Mutating a nanobody against a DUF4333 domain-containing protein

The target is a DUF4333 domain-containing protein from Sphingomonadales: MAALIGCSGGIASATCEDVAARAVEIAASEPIQIRSTADPREIARTPADLRCTASAVLSDERATTLYLRAYDDNGSLMVAYQEHPFD

The starting nanobody, numbered sequentially rather than by an antibody scheme: QVQLQESGGGLVQAGGSLRLSCAASGRLSDDGLEGWFRQAPGKEREFVAAIWVSDGSTNYADSVKGRFTISRDNAKNTVYLQMNSLKPEDTAVYYCAAQIWGRGYPPSSYWGQGTQVTVSS

Predicted structure:
């Protein structure tokens, strides 16, 4: 199940380093890109949901805290990120 | 589906001004940003200016601060870039873009087709 979604082993084996790296890849095709991340930290983990923070520098030159989330979508591991906490 | 259309590009002498417009056809959510990016020949596309939909806050690349102003007319669903004191190094194709947050899901993004700005010395 792993090769097409870019992560093997699902959420149980994912780290916040993996999640931050994936967010950088996703953002490369977005208007605002992530130039760098640092100090990824786990906030919460369940079998279905991994949440992290990381420091980031964005392509509009801002330094910010990113809130990152990995989740399963029908067998595909997905990564989302935003500049404020998830609801 | 959202489509973005730029207008207002053209040829102008250094020191002059232009105003670019970006009209959106379709509904943008209240959570995201709209911005301007530019690409000169042989260079990577670079950030110029952005405005956040939720609070109207703005950000600018250092190379355009004090000369360019981004603004939004919510009633017309249109974003503007006022470009003053233009320099030859501002010559580029200017793209409008929108990035809409997915609220716990990956963001969506949209790009316009681009409008040429040429600043002659």
């Amino acid at each position: 199940m792993a090769a097409l979604i870019g992560c093997s082993g699902g959420i149980a084996s994912a780290t916040c380093e993996d999640v931050a790296a994936r967010a950088v890849e996703i953002a490369a095709s977005e208007p605002i890109q992530i130039r760098s991340t640092a100090d990824p930290r786990e906030i919460a983990r369940t079998p279905a949901d991994l949440r992290c923070t990381a420091s980031a520098v964005l392509s509009d030159e801002r330094a910010t805290t990113l809130y990152l989330r990995a989740y399963d979508d029908n067998g595909s591991l997905m990564v989302a990120y935003q500049e404020h906490p998830f609801d | 589906q959202v489509q973005l259309q730029e207008s207002g590009g053209g040829l102008v002498q250094a020191g002059g001004s232009l105003r670019l417009s970006c009209a959106a056809s379709g509904r943008l959510s209240d959570d995201g940003l709209e911005g301007w990016f530019r690409q000169a020949p042989g260079k990577e596309r670079e950030f110029v200016a952005a405005i956040w939909v939720s609070d109207g806050s703005t950000n600018y690349a250092d190379s355009v601060k004090g000369r360019f102003t981004i603004s939004r007319d919510n009633a017309k669903n249109t974003v503007y870039l006022q470009m003053n004191s233009l320099k030859p190094e501002d010559t580029a194709v200017y793209y409008c873009a929108a990035q809409i947050w997915g609220r716990g899901y990956p963001p969506s993004s949209y790009w316009g087709q681009g409008t040429q700005v040429t600043v002659s010395s």

All structures here are computed, so read every effect on binding as a prediction rather than a measurement.

The first variant is Y105L+S109F, in the binder's CDR3. Tyr105 rests against target Tyr71, while Ser109 hydrogen-bonds to target Glu30 and touches Pro31. The model suggests that the pair leaves affinity far lower than in the starting design, which remains the baseline. No reliable binding position emerges, and the two mutations' effects cannot be separated.

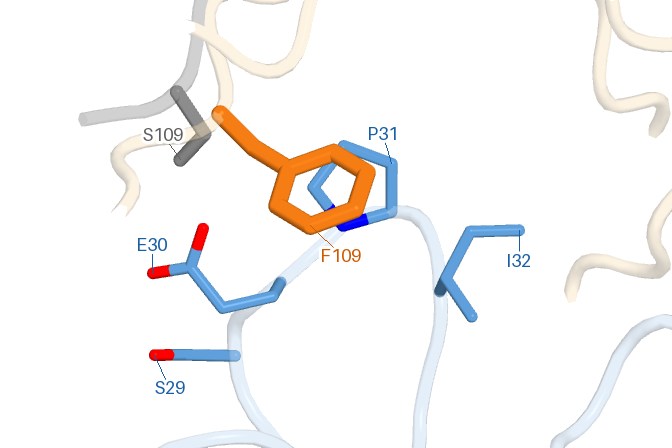
S109F overlaid on the earlier pose, with the old side chain gray, the new one orange, and target Glu30, Pro31 and Ile32 blue. Here and below, any dashes link polar atoms that lie close in one sampled model; the text follows the consensus of the predictions, so the two can differ.

R103G removes a CDR3 side chain that only grazes target Gln82. Given this mutation, the model expects greatly diminished binding. The binder has no dependable placement, which so faint a contact does not explain. Glycine may make this particular loop too flexible, since it creates a run of three glycines.

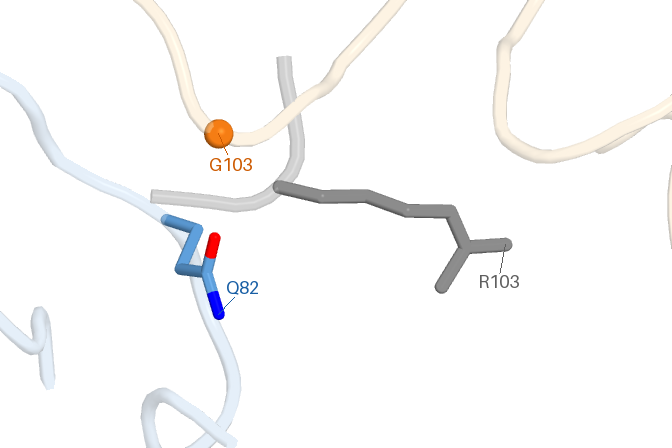
R103G overlaid on the earlier pose, beside target Gln82.

W101L shrinks a CDR3 tryptophan that lies against target Tyr81 and Gln82. Judged against the baseline, it confers much weaker predicted binding. The model cannot settle on a complex, perhaps because leucine alone cannot replace the broad ring.

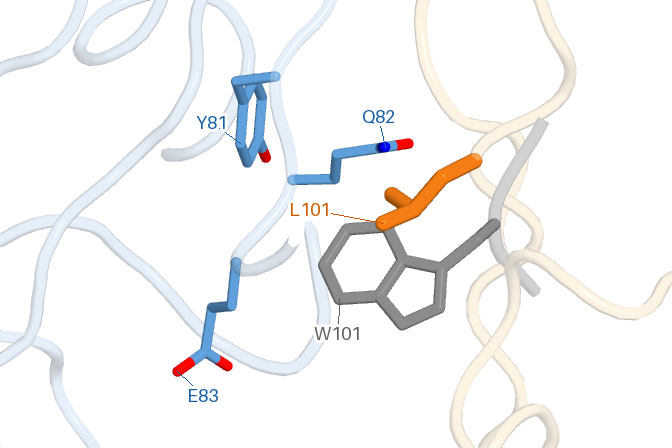
W101L with target Tyr81, Gln82 and Glu83.

R103G+Y105F removes the arginine near target Gln82 and the hydroxyl of the ring that meets target Tyr71. In the model, the pair seems strongly unfavorable to binding. Its contacts are uncertain, and since R103G alone fares similarly, this says little about phenylalanine.

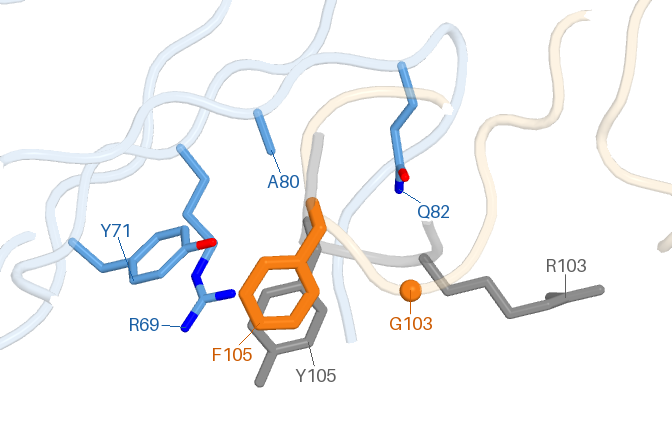
R103G+Y105F with target Arg69, Tyr71, Ala80 and Gln82.

G102Q adds a side chain at a CDR3 position with no lasting target contact. The model suggests that it leaves affinity higher than before, and this variant becomes the baseline. Gln102 also finds no steady partner, and binder Trp101 stops resting against target Tyr81, although it hydrogen-bonds to that residue's backbone. The contacts do not explain the gain; replacing glycine may restrict the loop to more useful shapes.

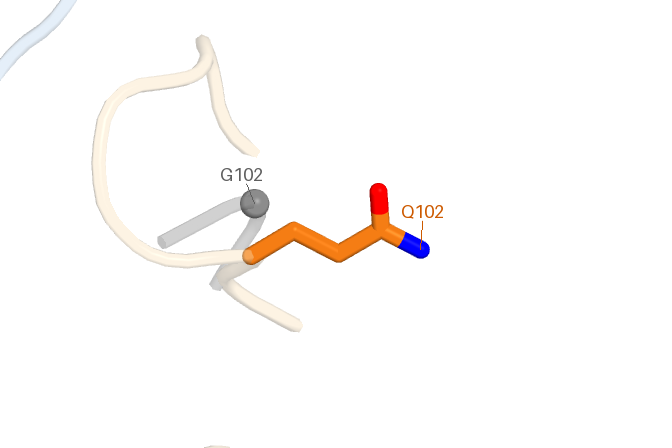
G102Q, with no target residue close enough to draw.

Y105N replaces the CDR3 ring lying against target Tyr71 with a small polar amide. With this mutation, the model expects binding to fall sharply. No trustworthy arrangement results, suggesting that asparagine offers too little surface to stand in for tyrosine.

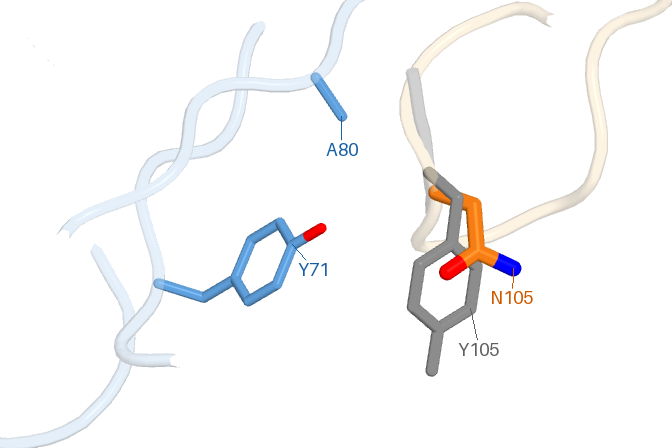
Y105N with target Tyr71 and Ala80.

W101L is now made beside Gln102, where Trp101 bonds to the target's Tyr81 backbone and touches Gln82. Compared with the baseline, it gives greatly diminished predicted binding. The interface is unresolved. Leucine has neither the ring's area nor its hydrogen-bond donor, and apparently nothing here compensates.

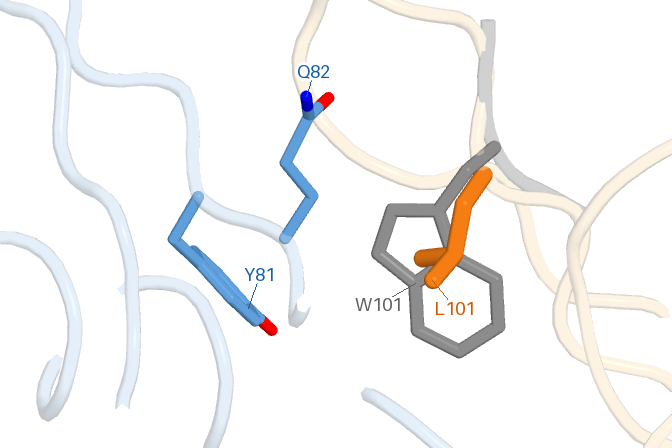
W101L with target Tyr81 and Gln82.

R103G is also made beside Gln102, in a baseline where Arg103 leans on target Phe86. Here the mutation seems favorable to modeled binding, and it is carried forward. Gly103 only brushes target Gln82. Binder Asp31 gains contact and a hydrogen bond with target His84, while binder Gly104 loses its backbone bond to Gln82. Only G102Q distinguishes this from the earlier R103G variant, so the loop may benefit from flexibility at 103 once position 102 is restrained.

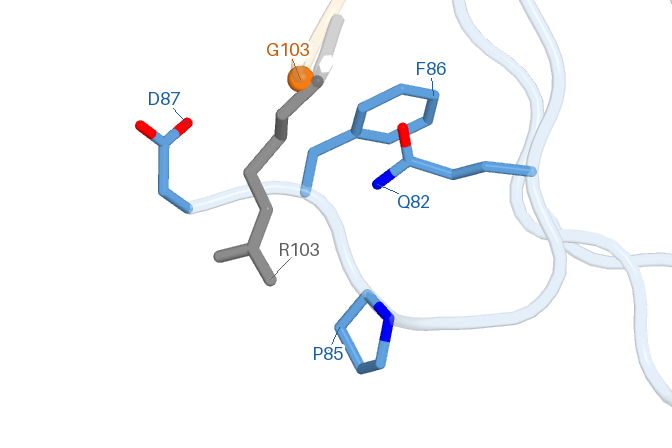
R103G with target Gln82, Pro85, Phe86 and Asp87.

W101L next enters the G102Q+R103G baseline, where Trp101 still engages target Tyr81 and Gln82. The model suggests that it leaves affinity far lower. No clear binding mode appears, so the two neighboring mutations seem insufficient to offset the lost ring.

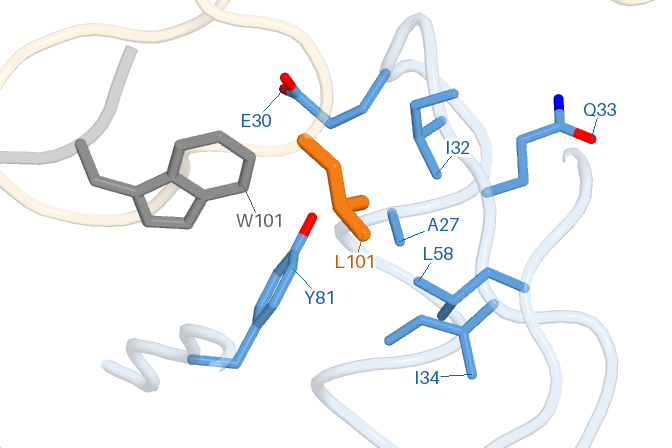
W101L overlaid on the earlier pose, with target Glu30, Ile32, Leu58 and Tyr81.

G104K puts a long, positive side chain on a CDR3 glycine whose backbone hydrogen-bonds to target Arg69. Given G104K, the model expects severely reduced binding. It cannot place the binder with confidence. Any side chain may crowd this spot or distort the loop, and lysine could also repel Arg69.

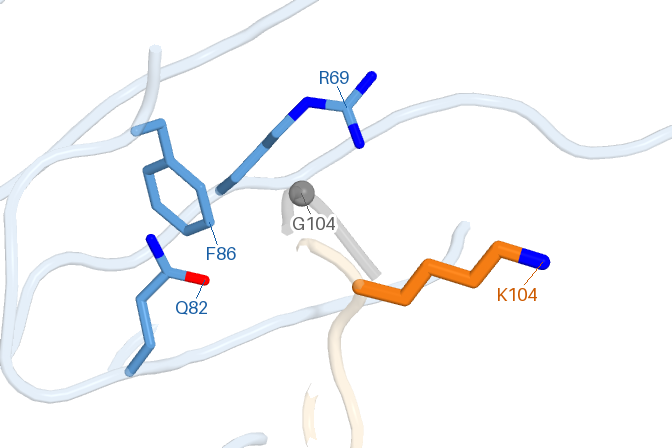
G104K overlaid on the earlier pose, with target Arg69, Gln82 and Phe86.

W52A+W101L removes two binder rings: Trp52 in CDR2, which lies against target Arg62, and Trp101, beside target Tyr81 and Gln82. Relative to the baseline, the pair confers much poorer predicted binding. No new contacts can be trusted. Tryptophan generally suits an arginine partner, but W101L alone already fares badly, so the cost of W52A is unknown.

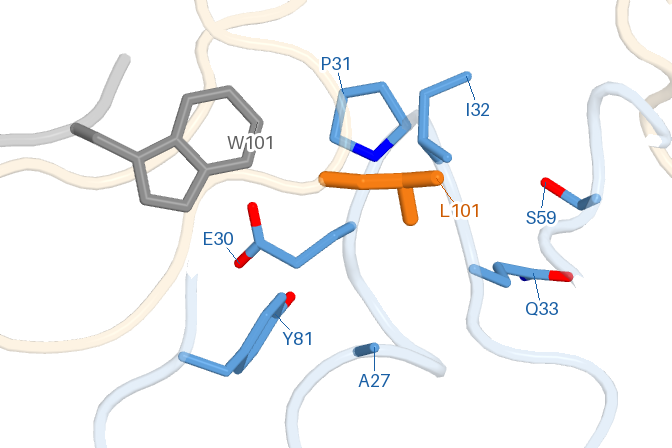
W101L overlaid on the earlier pose, with target Pro31, Ile32, Ser59 and Tyr81.

L33W enlarges a CDR1 leucine that touches target Ile32. Placed in the baseline, it appears highly unfavorable to computed binding. The complex is poorly defined, possibly because tryptophan is too bulky where binder Phe37 and Phe47 also converge on Ile32.

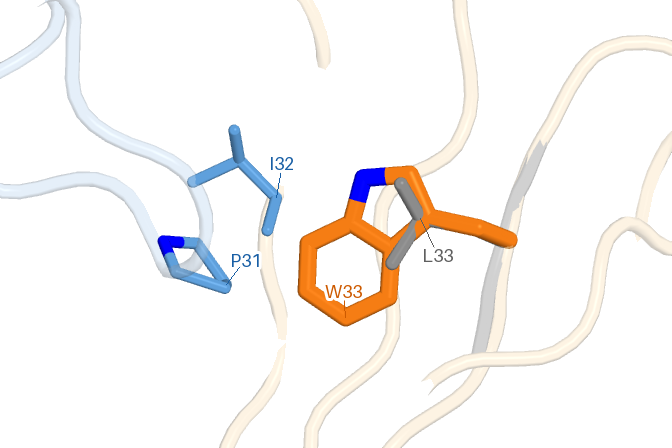
L33W overlaid on the earlier pose, with target Pro31 and Ile32.

Y105F+S109R alters the ring against target Tyr71 and the serine that bonds to target Glu30 beside Pro31. The model suggests that affinity ends up far below the baseline's. It finds no convincing fit, although arginine could in principle pair with glutamate. Crowding at 109, the missing hydroxyl at 105, or both could be responsible.

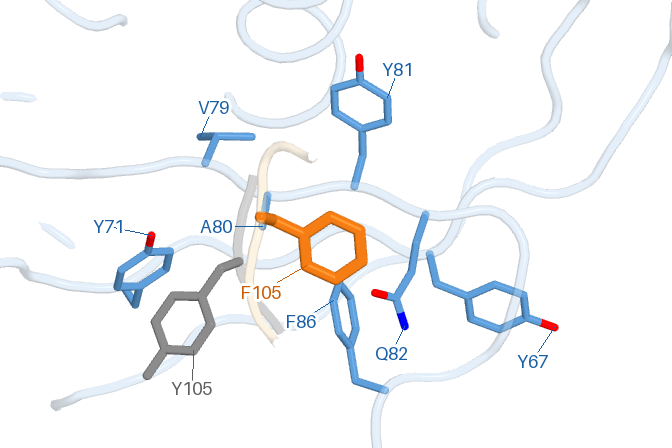
Y105F overlaid on the earlier pose, with target Tyr71, Ala80 and Gln82.

P107L replaces a CDR3 proline that sits against target Tyr81. With leucine there, the model expects much weaker binding. The binder's position becomes uncertain. Proline both fits well against aromatic rings and stiffens the backbone, and leucine may fail in either role.

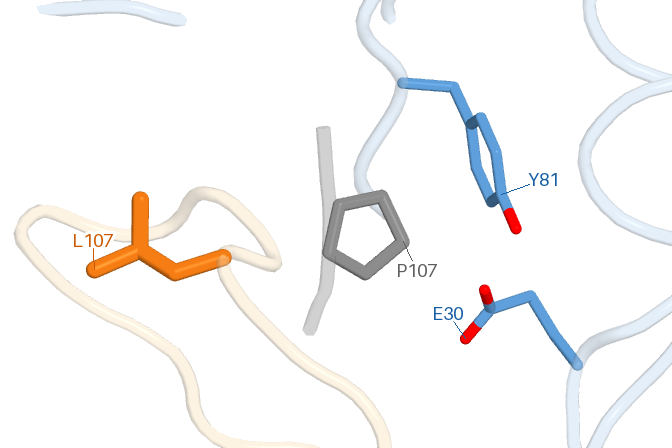
P107L overlaid on the earlier pose, with target Glu30 and Tyr81.

Q99W+W101L changes two CDR3 residues. Gln99 touches target Pro31 and hydrogen-bonds to the Ile32 backbone, while Trp101 bonds to the target's Tyr81 backbone and touches Gln82. Judged against the baseline, the pair confers greatly improved predicted binding, and this variant becomes the new baseline.

The binder shifts on the target. Trp99 covers target Pro31 and Ile32, and Leu101 nestles against target Ile32, Leu58 and Glu83. The backbones of binder Gln102 and Gly103 now hydrogen-bond to target Tyr81, and Gln102 meets target Gln82. Binder Asp31 lets go of target His84, and binder Leu33 leaves Ile32.

The likely gain is better burial of a hydrophobic patch, with the loop backbone taking over the bonding to Tyr81. W101L alone fares badly in the same background, so Q99W is what makes it workable. Q99W is not tested alone, however, so leucine's own contribution is unknown.

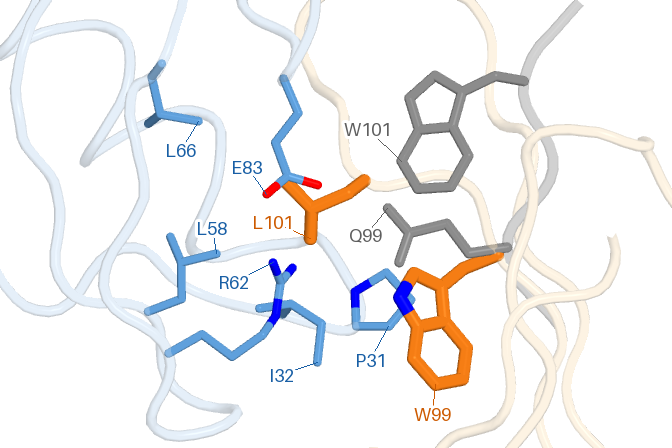
Q99W+W101L with the old binder overlaid on the new pose, near target Pro31, Ile32, Leu58 and Glu83.

G104V adds a branched side chain to a glycine that now lightly skims target Ile26, Tyr71, Val79 and Ala80. In this baseline, it seems very unfavorable to predicted binding. No credible complex forms despite the mostly hydrophobic neighbors. As with lysine, there may be too little room, or the loop may need a backbone shape that favors glycine.

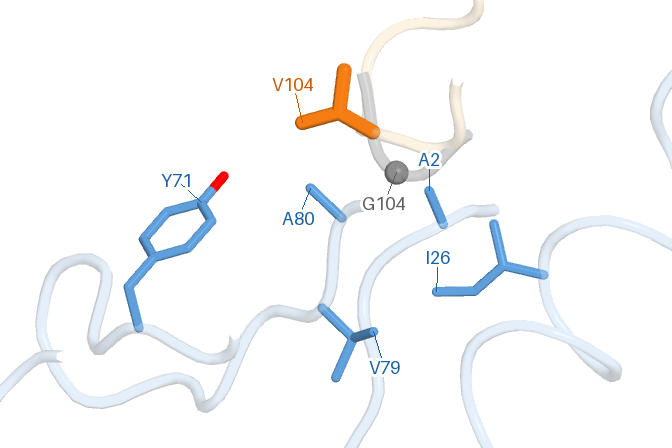
G104V with target Ile26, Tyr71, Val79 and Ala80.

The best design overall carries Q99W+W101L+G102Q+R103G and is predicted, with a confidently modeled interface, to bind far better than the start: QVQLQESGGGLVQAGGSLRLSCAASGRLSDDGLEGWFRQAPGKEREFVAAIWVSDGSTNYADSVKGRFTISRDNAKNTVYLQMNSLKPEDTAVYYCAAWILQGGYPPSSYWGQGTQVTVSS

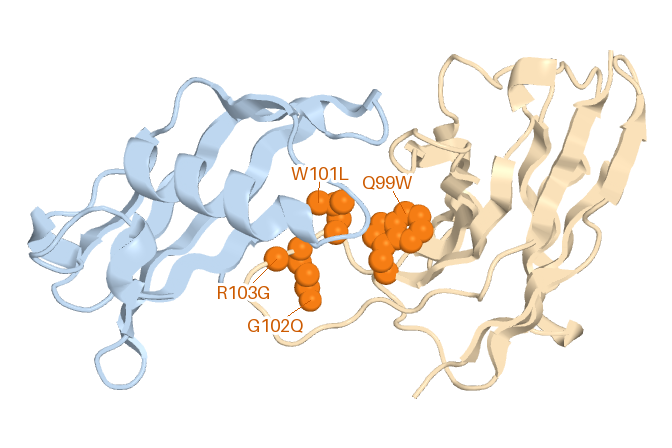
The final complex, with the target pale blue, the binder pale orange and the side chains that differ from the start as orange spheres.

The predictions favor a binder that surrounds target Pro31, Ile32 and Leu58 with hydrophobic side chains: Trp99 and Leu101 together, supported by framework Phe37 and Trp111. Nearby, binder Phe47, Trp52 and Asn59 hold target Asp60 and Arg62 through aromatic contact and a hydrogen bond, though no variant isolates their roles. Along target Ala80 to Gln82, the favored loop pairs Gln102 with Gly103, offering backbone hydrogen bonds to Tyr81. It also keeps Tyr105, whose ring and hydroxyl suit its contact with Ala80 and hydrogen bond to Gln82.

On the binder, the predictions argue against side chains at 104, glycine at 103 without Gln102, and leucine at 101 without Trp99. In the earlier pose they also disfavor tryptophan at 33, asparagine at 105 and leucine at 107. Keeping Ser109 small is prudent, although its larger replacements appear only alongside mutations at 105.